An antibody Fv against the bacterial RNA-binding protein KhpA

The binder covered a patch of β-strands and an adjoining loop on KhpA, a surface where exposed aromatic rings lay among acidic and other polar side chains.

Target sequence: MKQLVETIVNELVDNPEEVEVLVNETDYEIFVSIKVNPKEIGKIIGKQGKNINAIRNILKSVNMPTRKKVSLEIIE

Starting Fv: VH: QVQLVQSGAEVKKPGSSVKVSCKASGYTFTDYAINWVRQAPGQGLEWMGEIDPEDGETYYNEKFKAKATITADKSTSTAYMELSSLRSEDTAVYYCARGKKPPFVTLAYWGQGTTVTVSS VL: DIQMTQSPSSLSASVGDRVTITCRASQDISNGLNWYQQKPGKAPKLLIYYAGNLQSGVPSRFSGSGSGTDFTFTISSLQPEDIATYFCQQIKKKPFTFGGGTKVEIK

Predicted complex (target, then binder):
């Protein structure tokens, strides 16, 4: 999962070396955090949230077998 | 805005019961579990249990399983916790709380607390 | 159940001091740990979630770090309004247990 998110985000930003993806998992949820340079946040969100929502949908599909709630947040 | 409003303070005699309410507003009630947390005077916090309002499924901390009954009413967006066979050691502030949108298990929204005092 | 050992139980520091509070879990909880601030008569307030993520609206002088069993909460420069009791809570496995709390006071 981490590598999947990294692959996607690295294609959206100009400076992949500043991207940090953290995956946090409990028995009940999977929480993915994307840390990036604040000036590149808009590239990850995309127009009207299209990019970030596409990433969320991919993660939900990949994690359906786990039955855990999956969430994604961009942090600074 | 997410808000959890609890019922008022209660003074009870040993052996009686009390039912604390937690009215939720500002979000879809059935989308998030309601958690209950207790704090005895001068003491720390203890997680008591939770309810999924969608289907009424509960999970109790074993310490409180015989003491507390957690319920929810979807039609009023209200969670309840009933404490039975009250004893003086049940004197505490009782909080309801809801998780942040993500991560869902992180308690970002809290009721104001309900003080329950058990005395002879 | 996962036990959370929080230390110290209390501390006293001057305005501007760096304050450090620790929590130790009785088993591996990965990053599943939150930090809360509670002022007298008030409900707890979430400060830090998943060990190191700052909650929205919380001043940047608050931070958290750690994973596994050992966790640290730091106030980089103590302010008068930071007088409160601080609690950790593990969220890895139910019941979601809290640490015993750390009362922070100004000298």
């Amino acid at each position: 999962m981490k590598q999947l998110v990294e692959t996607i985000v690295n294609e959206l930003v100009d400076n992949p070396e500043e991207v940090e993806v953290l995956v946090n998992e409990t028995d009940y949820e999977i929480f993915v955090s994307i840390k990036v340079n604040p000036k590149e946040i808009g590239k990850i969100i995309g127009k009207q949230g299209k990019n970030i929502n596409a990433i969320r949908n991919i993660l939900k599909s990949v994690n359906m077998p786990t039955r855990k709630k999956v969430s994604l947040e961009i942090i600074e | 805005q997410v808000q959890l409003v609890q019922s008022g303070a209660e003074v009870k005699k040993p052996g009686s019961s009390v039912k604390v309410s937690c009215k939720a507003s500002g979000y879809t009630f059935t989308d998030y579990a309601i958690n209950w947390v207790r704090q005895a005077p001068g003491q720390g916090l203890e997680w008591m249990g939770e309810i999924d309002p969608e289907d009424g499924e509960t999970y109790y901390n074993e310490k409180f399983k015989a003491k507390a009954t957690i319920t929810a009413d979807k039609s009023t967006s209200t969670a309840y916790m009933e404490l039975s066979s009250l004893r003086s050691e049940d004197t505490a502030v009782y909080y309801c709380a809801r998780g942040k949108k993500p991560p869902f298990v992180t308690l970002a929204y809290w009721g104001q607390g309900t003080t329950v005092t058990v005395s002879s | 159940d996962i036990q959370m050992t929080q230390s110290p139980s209390s501390l006293s520091a001057s305005v501007g001091d760096r304050v450090t509070i620790t929590c130790r879990a009785s088993q591996d909880i990965s990053n599943g740990l939150n930090w809360y601030q509670q002022k007298p008569g008030k409900a707890p307030k979430l400060l830090i979630y998943y060990a190191g993520n700052l909650q929205s609206g919380v001043p940047s002088r608050f931070s958290g770090s750690g994973s596994g069993t050992d966790f640290t909460f730091t106030i980089s420069s103590l302010q008068p309004e930071d007088i409160a009791t601080y609690f950790c809570q593990q969220i890895k496995k139910k019941p979601f247990t809290f640490g015993g709390g750390t009362k922070v006071e100004i000298k």

Binder residues carry H: or L: for the heavy or light chain, numbered sequentially along each, and target residues carry no prefix. Initially, CDR-H3 lay against E29, F31, K69 and S71, CDR-L3 met the loop around D27 and Y28, and L:Y49 and L:Y50 rested on F31. All structures and outcomes here were computed, and none was measured in an assay. Each variant was compared with its parent, the best design up to that point.

The grip of the L:G32A/L:F96M variant on the target was predicted to tighten. In CDR-L1, alanine brushed N24 and T26, where glycine had made no steady contact. In CDR-L3, methionine took over the phenylalanine's packing against Y28, which H:V105 now joined. The added methyl or the more flexible side chain may have improved the fit. This variant became the parent.

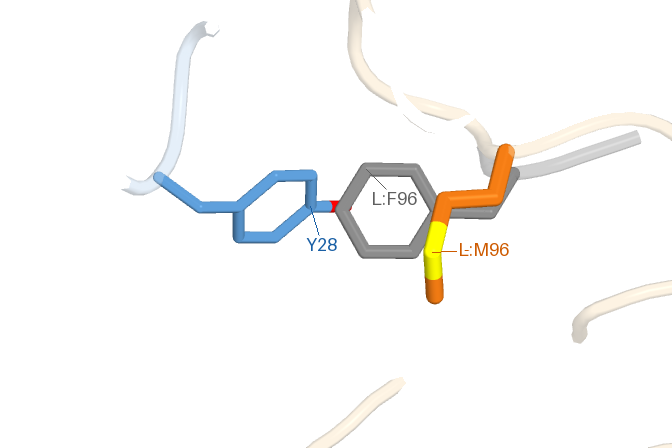
L:F96M beside Y28, with the old side chain in gray, the new in orange and the target in blue. Dashes in these pictures mark polar contacts in a single prediction; the discussion ignores those that don't recur across predictions.

It would seem that H:P102F/H:F104P/H:V105T left predicted affinity far lower. These CDR-H3 residues had packed on S71, K69 and Y28, respectively, and the variant could not be placed reliably. Moving a proline may have reshaped the loop, whose backbone had hydrogen-bonded to E29 at H:F104.

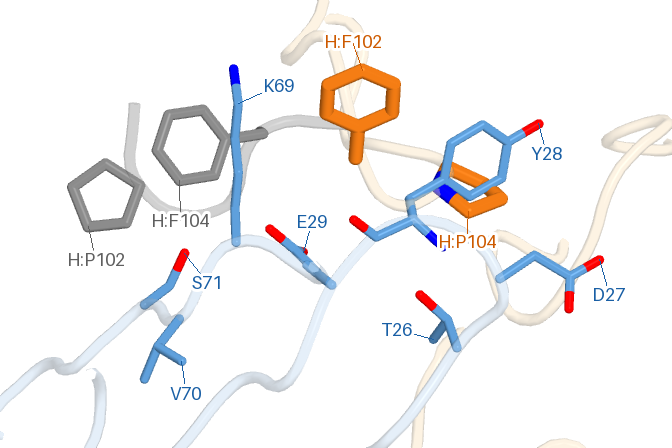
H:P102F/H:F104P overlaid on the parent's pose, near E29, K69 and S71.

For the binder in complex with the target, H:E50Y/L:S30Y/L:Y49M was computed to be a strongly affinity-reducing change. No dependable pose emerged. Methionine could not reproduce the hydrogen bond from the framework residue L:Y49 to E73, while bulky tyrosines replaced a serine bonded to N24 and a glutamate grazing Y28.

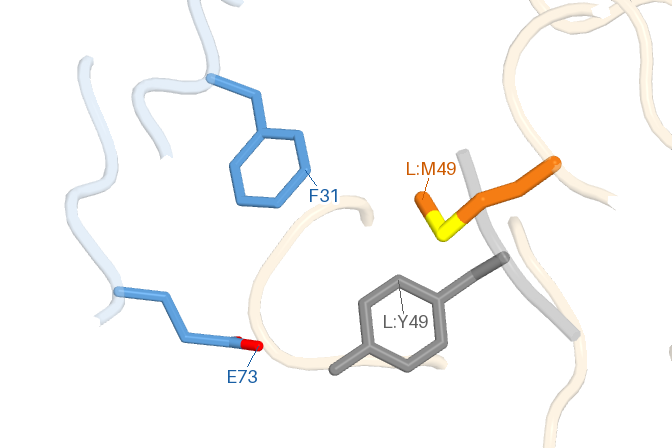
L:Y49M with F31 and E73.

The modelled grip of L:Y49I/L:Y50L/L:N53D loosened sharply, leaving its position uncertain. The tyrosines had hydrogen-bonded to E73 and E29, which aliphatic side chains cannot do. The new aspartate in CDR-L2 may also have been unwelcome near an acidic surface.

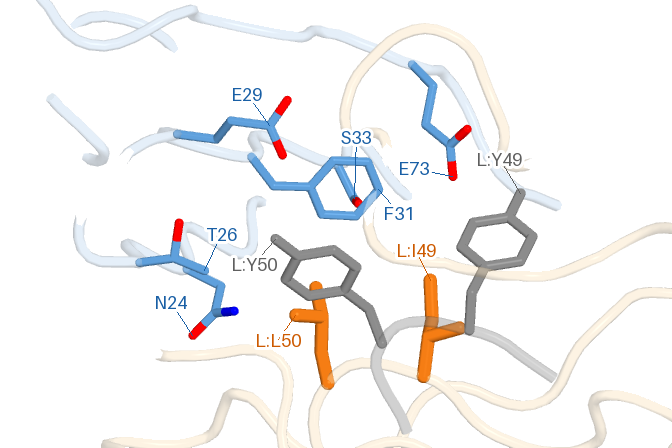
L:Y49I/L:Y50L with N24, E29, F31 and E73.

H:F104N/L:N31D/L:K92Y appeared to leave computed affinity much lower, with no trustworthy pose. In the parent, H:F104 had packed on K69, L:N31 had met L22 and N24, and L:K92 had lain along E25 to D27. Lost hydrophobic packing or a more negative charge could have been responsible.

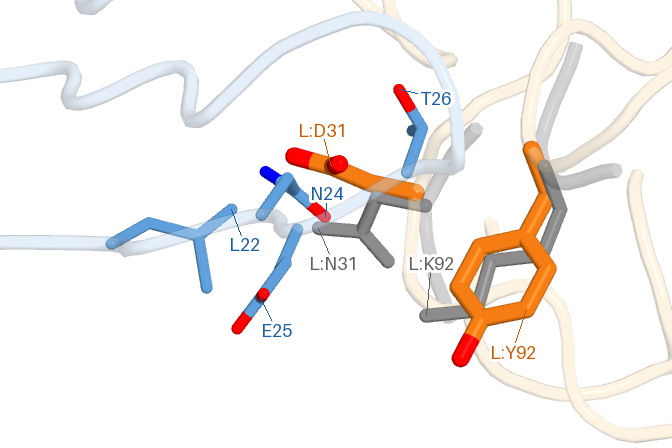
L:N31D/L:K92Y overlaid on the parent's pose, near L22, N24, E25 and T26.

In the complex, L:K92N/L:K93R/L:K94Y was predicted to reduce affinity greatly. These CDR-L3 lysines had lined the target from E25 to Y28, partly through backbone hydrogen bonds. The variant found no settled position, perhaps because it carried less positive charge to complement E25 and D27.

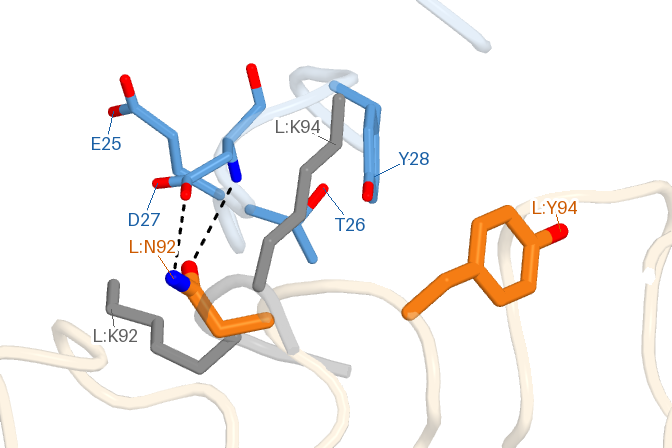
L:K92N/L:K94Y with E25, T26, D27 and Y28.

The grip of H:P103G/H:F104I/H:V105S was predicted to tighten greatly, and the pose shifted. Glycine gave up the proline's packing on F31, but H:K101 moved onto that ring. Isoleucine packed on E29, F31 and S71, whereas phenylalanine had packed on K69. Serine kept the valine's contact with Y28 and hydrogen-bonded to E29 through both backbone and side chain. Glycine's flexibility may have let its neighbours settle, although no mutation was isolated. This variant became the parent.

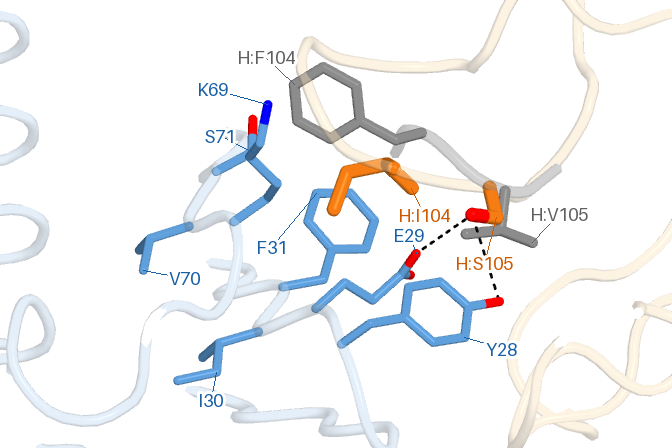
H:F104I/H:V105S with Y28, E29, F31, K69 and S71.

It would seem that H:D52S/H:G103L/L:K93S left modelled affinity lower. In CDR-H2, serine lost the aspartate's faint contact with K69. Yet leucine packed on K69, which glycine had only skimmed, and L:S93 gained a hydrogen bond to D27. The contacts did not explain the decline.

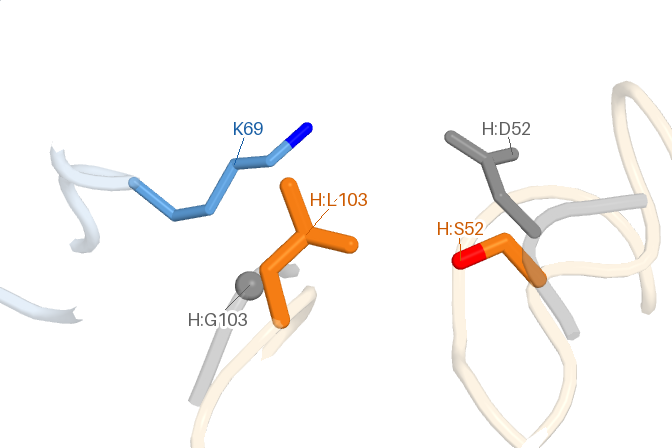
H:D52S/H:G103L beside K69.

For the bound Fv, H:S105G/L:Y49D/L:Y50F was computed to be strongly affinity-reducing. Glycine lost the serine's bonds to E29, and aspartate lost the tyrosine's hold on F31 and E73. Phenylalanine preserved the packing of L:Y50 but not its bond to E29. The missing hydroxyls probably mattered, and new contacts, including a salt bridge from H:K101 to E73, did not compensate.

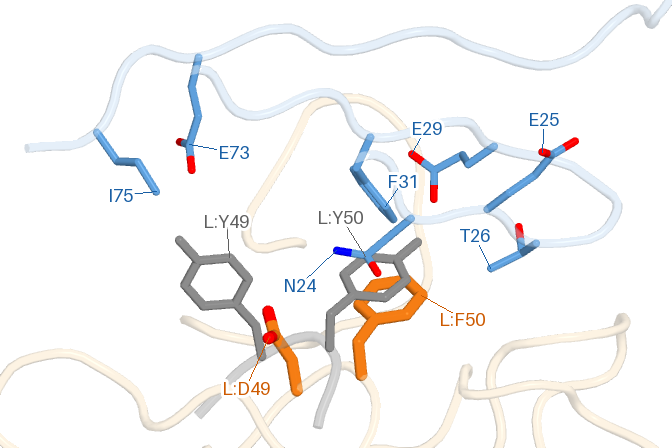
L:Y49D/L:Y50F with N24, T26, E29, F31 and E73.

The predicted grip of H:G103S/L:N31D/L:Y49F loosened markedly. Serine barely reached E29, and aspartate kept the asparagine's bond to N24. Phenylalanine still packed on F31 but could not bond to E73, and H:S105 lost its side-chain bond to E29. Weaker anchoring of these glutamates was a plausible cause.

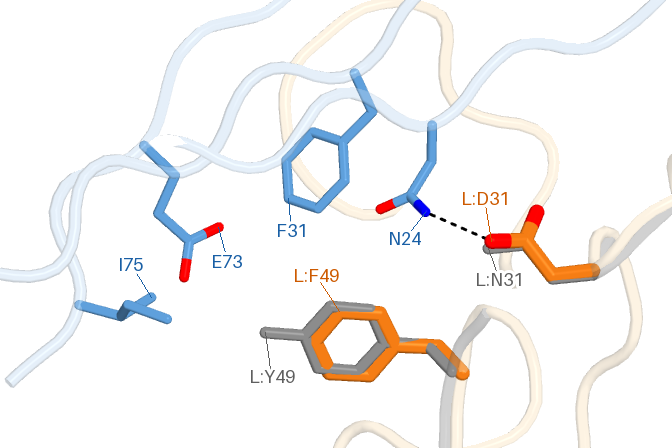
L:N31D/L:Y49F with N24, F31 and E73.

H:K101I/L:K94F seemed to leave predicted affinity far lower, and no reliable pose was found. The lysines had packed on F31 and Y28. Their replacements were hydrophobic but uncharged, suggesting that lysine's reach and charge suited rings surrounded by acidic residues.

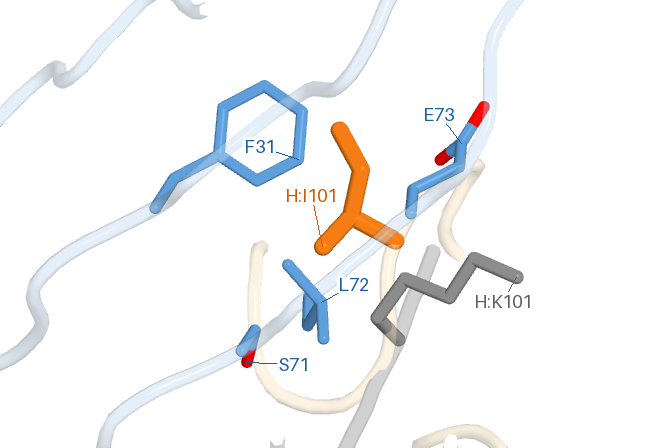
H:K101I with F31, S71 and E73.

Within the complex, H:G103D/H:S105V/L:I91W was modelled as a large loss of affinity, with the placement unresolved. Aspartate put negative charge where glycine had lain near E29, and valine removed the hydroxyl bonded to it. Tryptophan may have crowded the spot where L:I91 had packed on T26 and made a backbone bond to Y28.

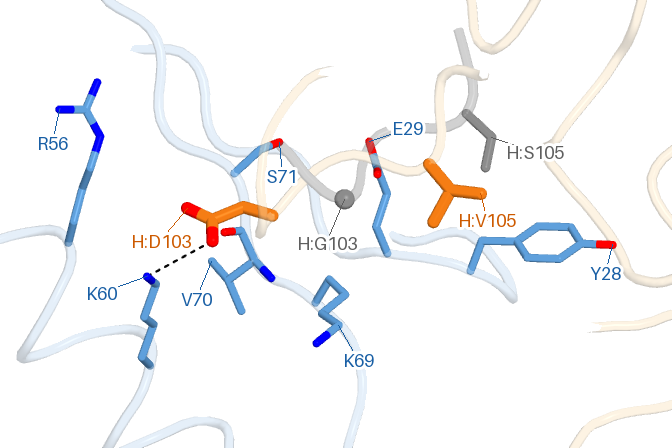
H:G103D/H:S105V with Y28, E29 and K69.

The grip of H:S105F/L:K92R/L:K94T was computed to loosen greatly, and its pose was indeterminate. Phenylalanine could not replace the serine hydroxyl at E29, and threonine shortened a side chain that had packed on Y28. Arginine retained the charge with which L:K92 had paired with D27, making it a less obvious cause.

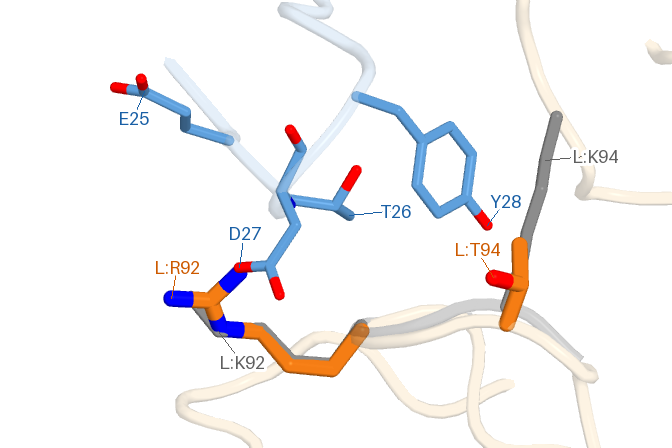
L:K92R/L:K94T overlaid on the parent's pose, near T26, D27 and Y28.

It would seem that H:G103S/H:S105R left expected affinity much lower. No convincing pose remained. Although arginine could in principle pair with E29, it may have been too large for the serine's place beside Y28, and losing the glycine may have restricted the loop.

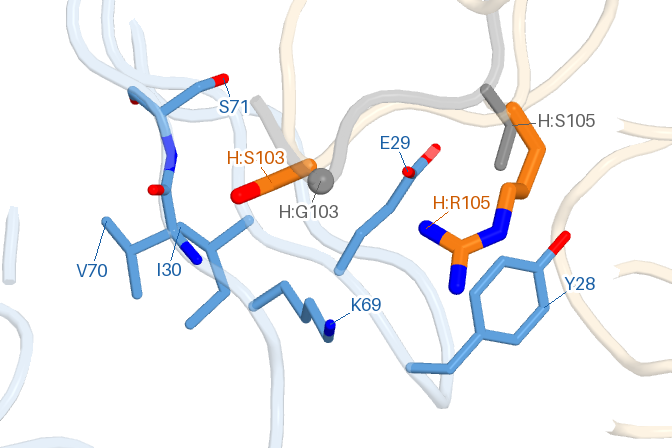
H:G103S/H:S105R with Y28, E29 and K69.

For the complex, H:G103R/L:Y49F was predicted to be a strongly affinity-reducing change. Arginine packed on the like-charged K69, which glycine had scarcely touched. Phenylalanine again kept F31 and lost the bond to E73, although H:K101 gained a salt bridge there. Because L:Y49F was never tried without replacing H:G103, their effects could not be separated.

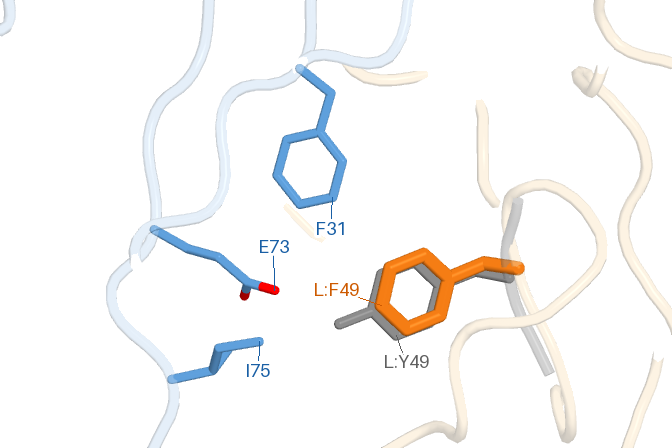
L:Y49F with F31, E73 and I75.

The modelled grip of H:P102L/L:A32V loosened considerably, and the Fv could not be positioned with confidence. The proline's backbone had hydrogen-bonded to S71, and its ring may have held the loop in shape. Valine may have been too bulky where alanine just reached T26.

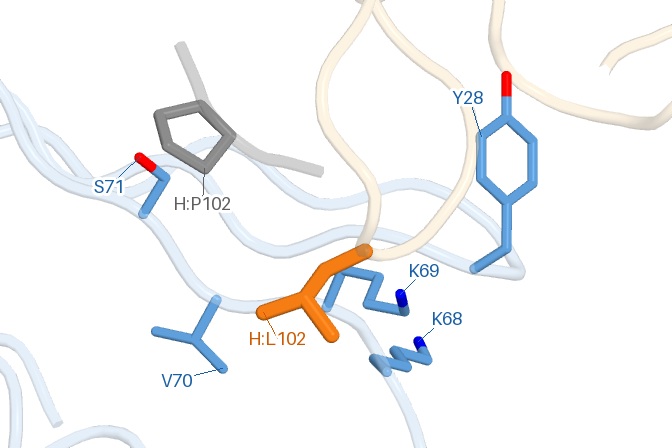
H:P102L overlaid on the parent's pose, near K69, V70 and S71.

H:D52N/L:N53P appeared to leave predicted affinity about where it was. The original residues had only grazed K69 and L22, respectively, and their replacements made no steady contact, consistent with peripheral positions. The parent was retained.

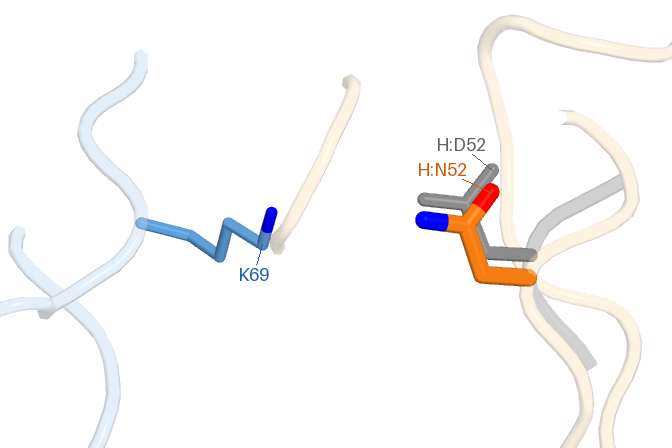
H:D52N beside K69.

The best design overall combined L:G32A/L:F96M with H:P103G/H:F104I/H:V105S. It was predicted to bind far better than the starting Fv, with moderate confidence in the modelled interface.

Final Fv: VH: QVQLVQSGAEVKKPGSSVKVSCKASGYTFTDYAINWVRQAPGQGLEWMGEIDPEDGETYYNEKFKAKATITADKSTSTAYMELSSLRSEDTAVYYCARGKKPGISTLAYWGQGTTVTVSS VL: DIQMTQSPSSLSASVGDRVTITCRASQDISNALNWYQQKPGKAPKLLIYYAGNLQSGVPSRFSGSGSGTDFTFTISSLQPEDIATYFCQQIKKKPMTFGGGTKVEIK

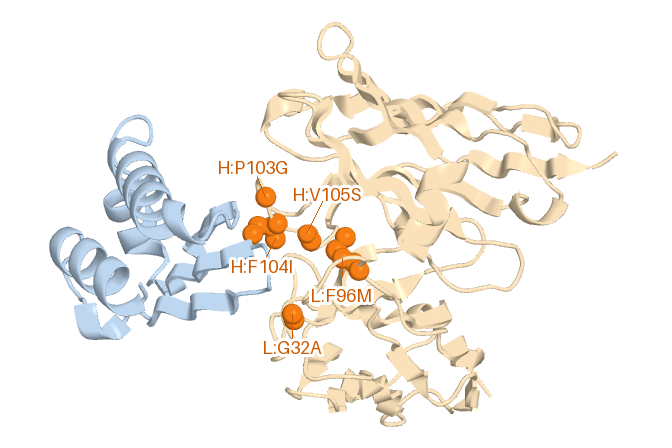
The final complex, with KhpA in pale blue, the Fv in pale orange and side chains that differ from the start as orange spheres.

The predictions favored a binder that covered F31 and Y28 while offering hydrogen-bond donors and positive charge to the surrounding acids. In CDR-H3, this meant proline at H:102 with its backbone bonded to S71, flexible glycine at H:103, hydrophobic isoleucine at H:104 over F31, and a small hydroxyl side chain at H:105 for E29. Tyrosines at L:49 and L:50 combined packing on F31 with bonds to E73 and E29. Lysines at H:100 and L:92 paired with E73 and D27, and those at H:101 and L:94 lay against F31 and Y28. L:N31 bonded to N24, while L:I91 and the small L:A32 met T26.

The predictions disfavored variants that removed those hydroxyls, replaced the ring-packing lysines, or added bulk at H:102, H:103 or H:105, and new contacts alone did not ensure a gain. Since every variant carried several mutations, these preferences remain inferences about groups of residues.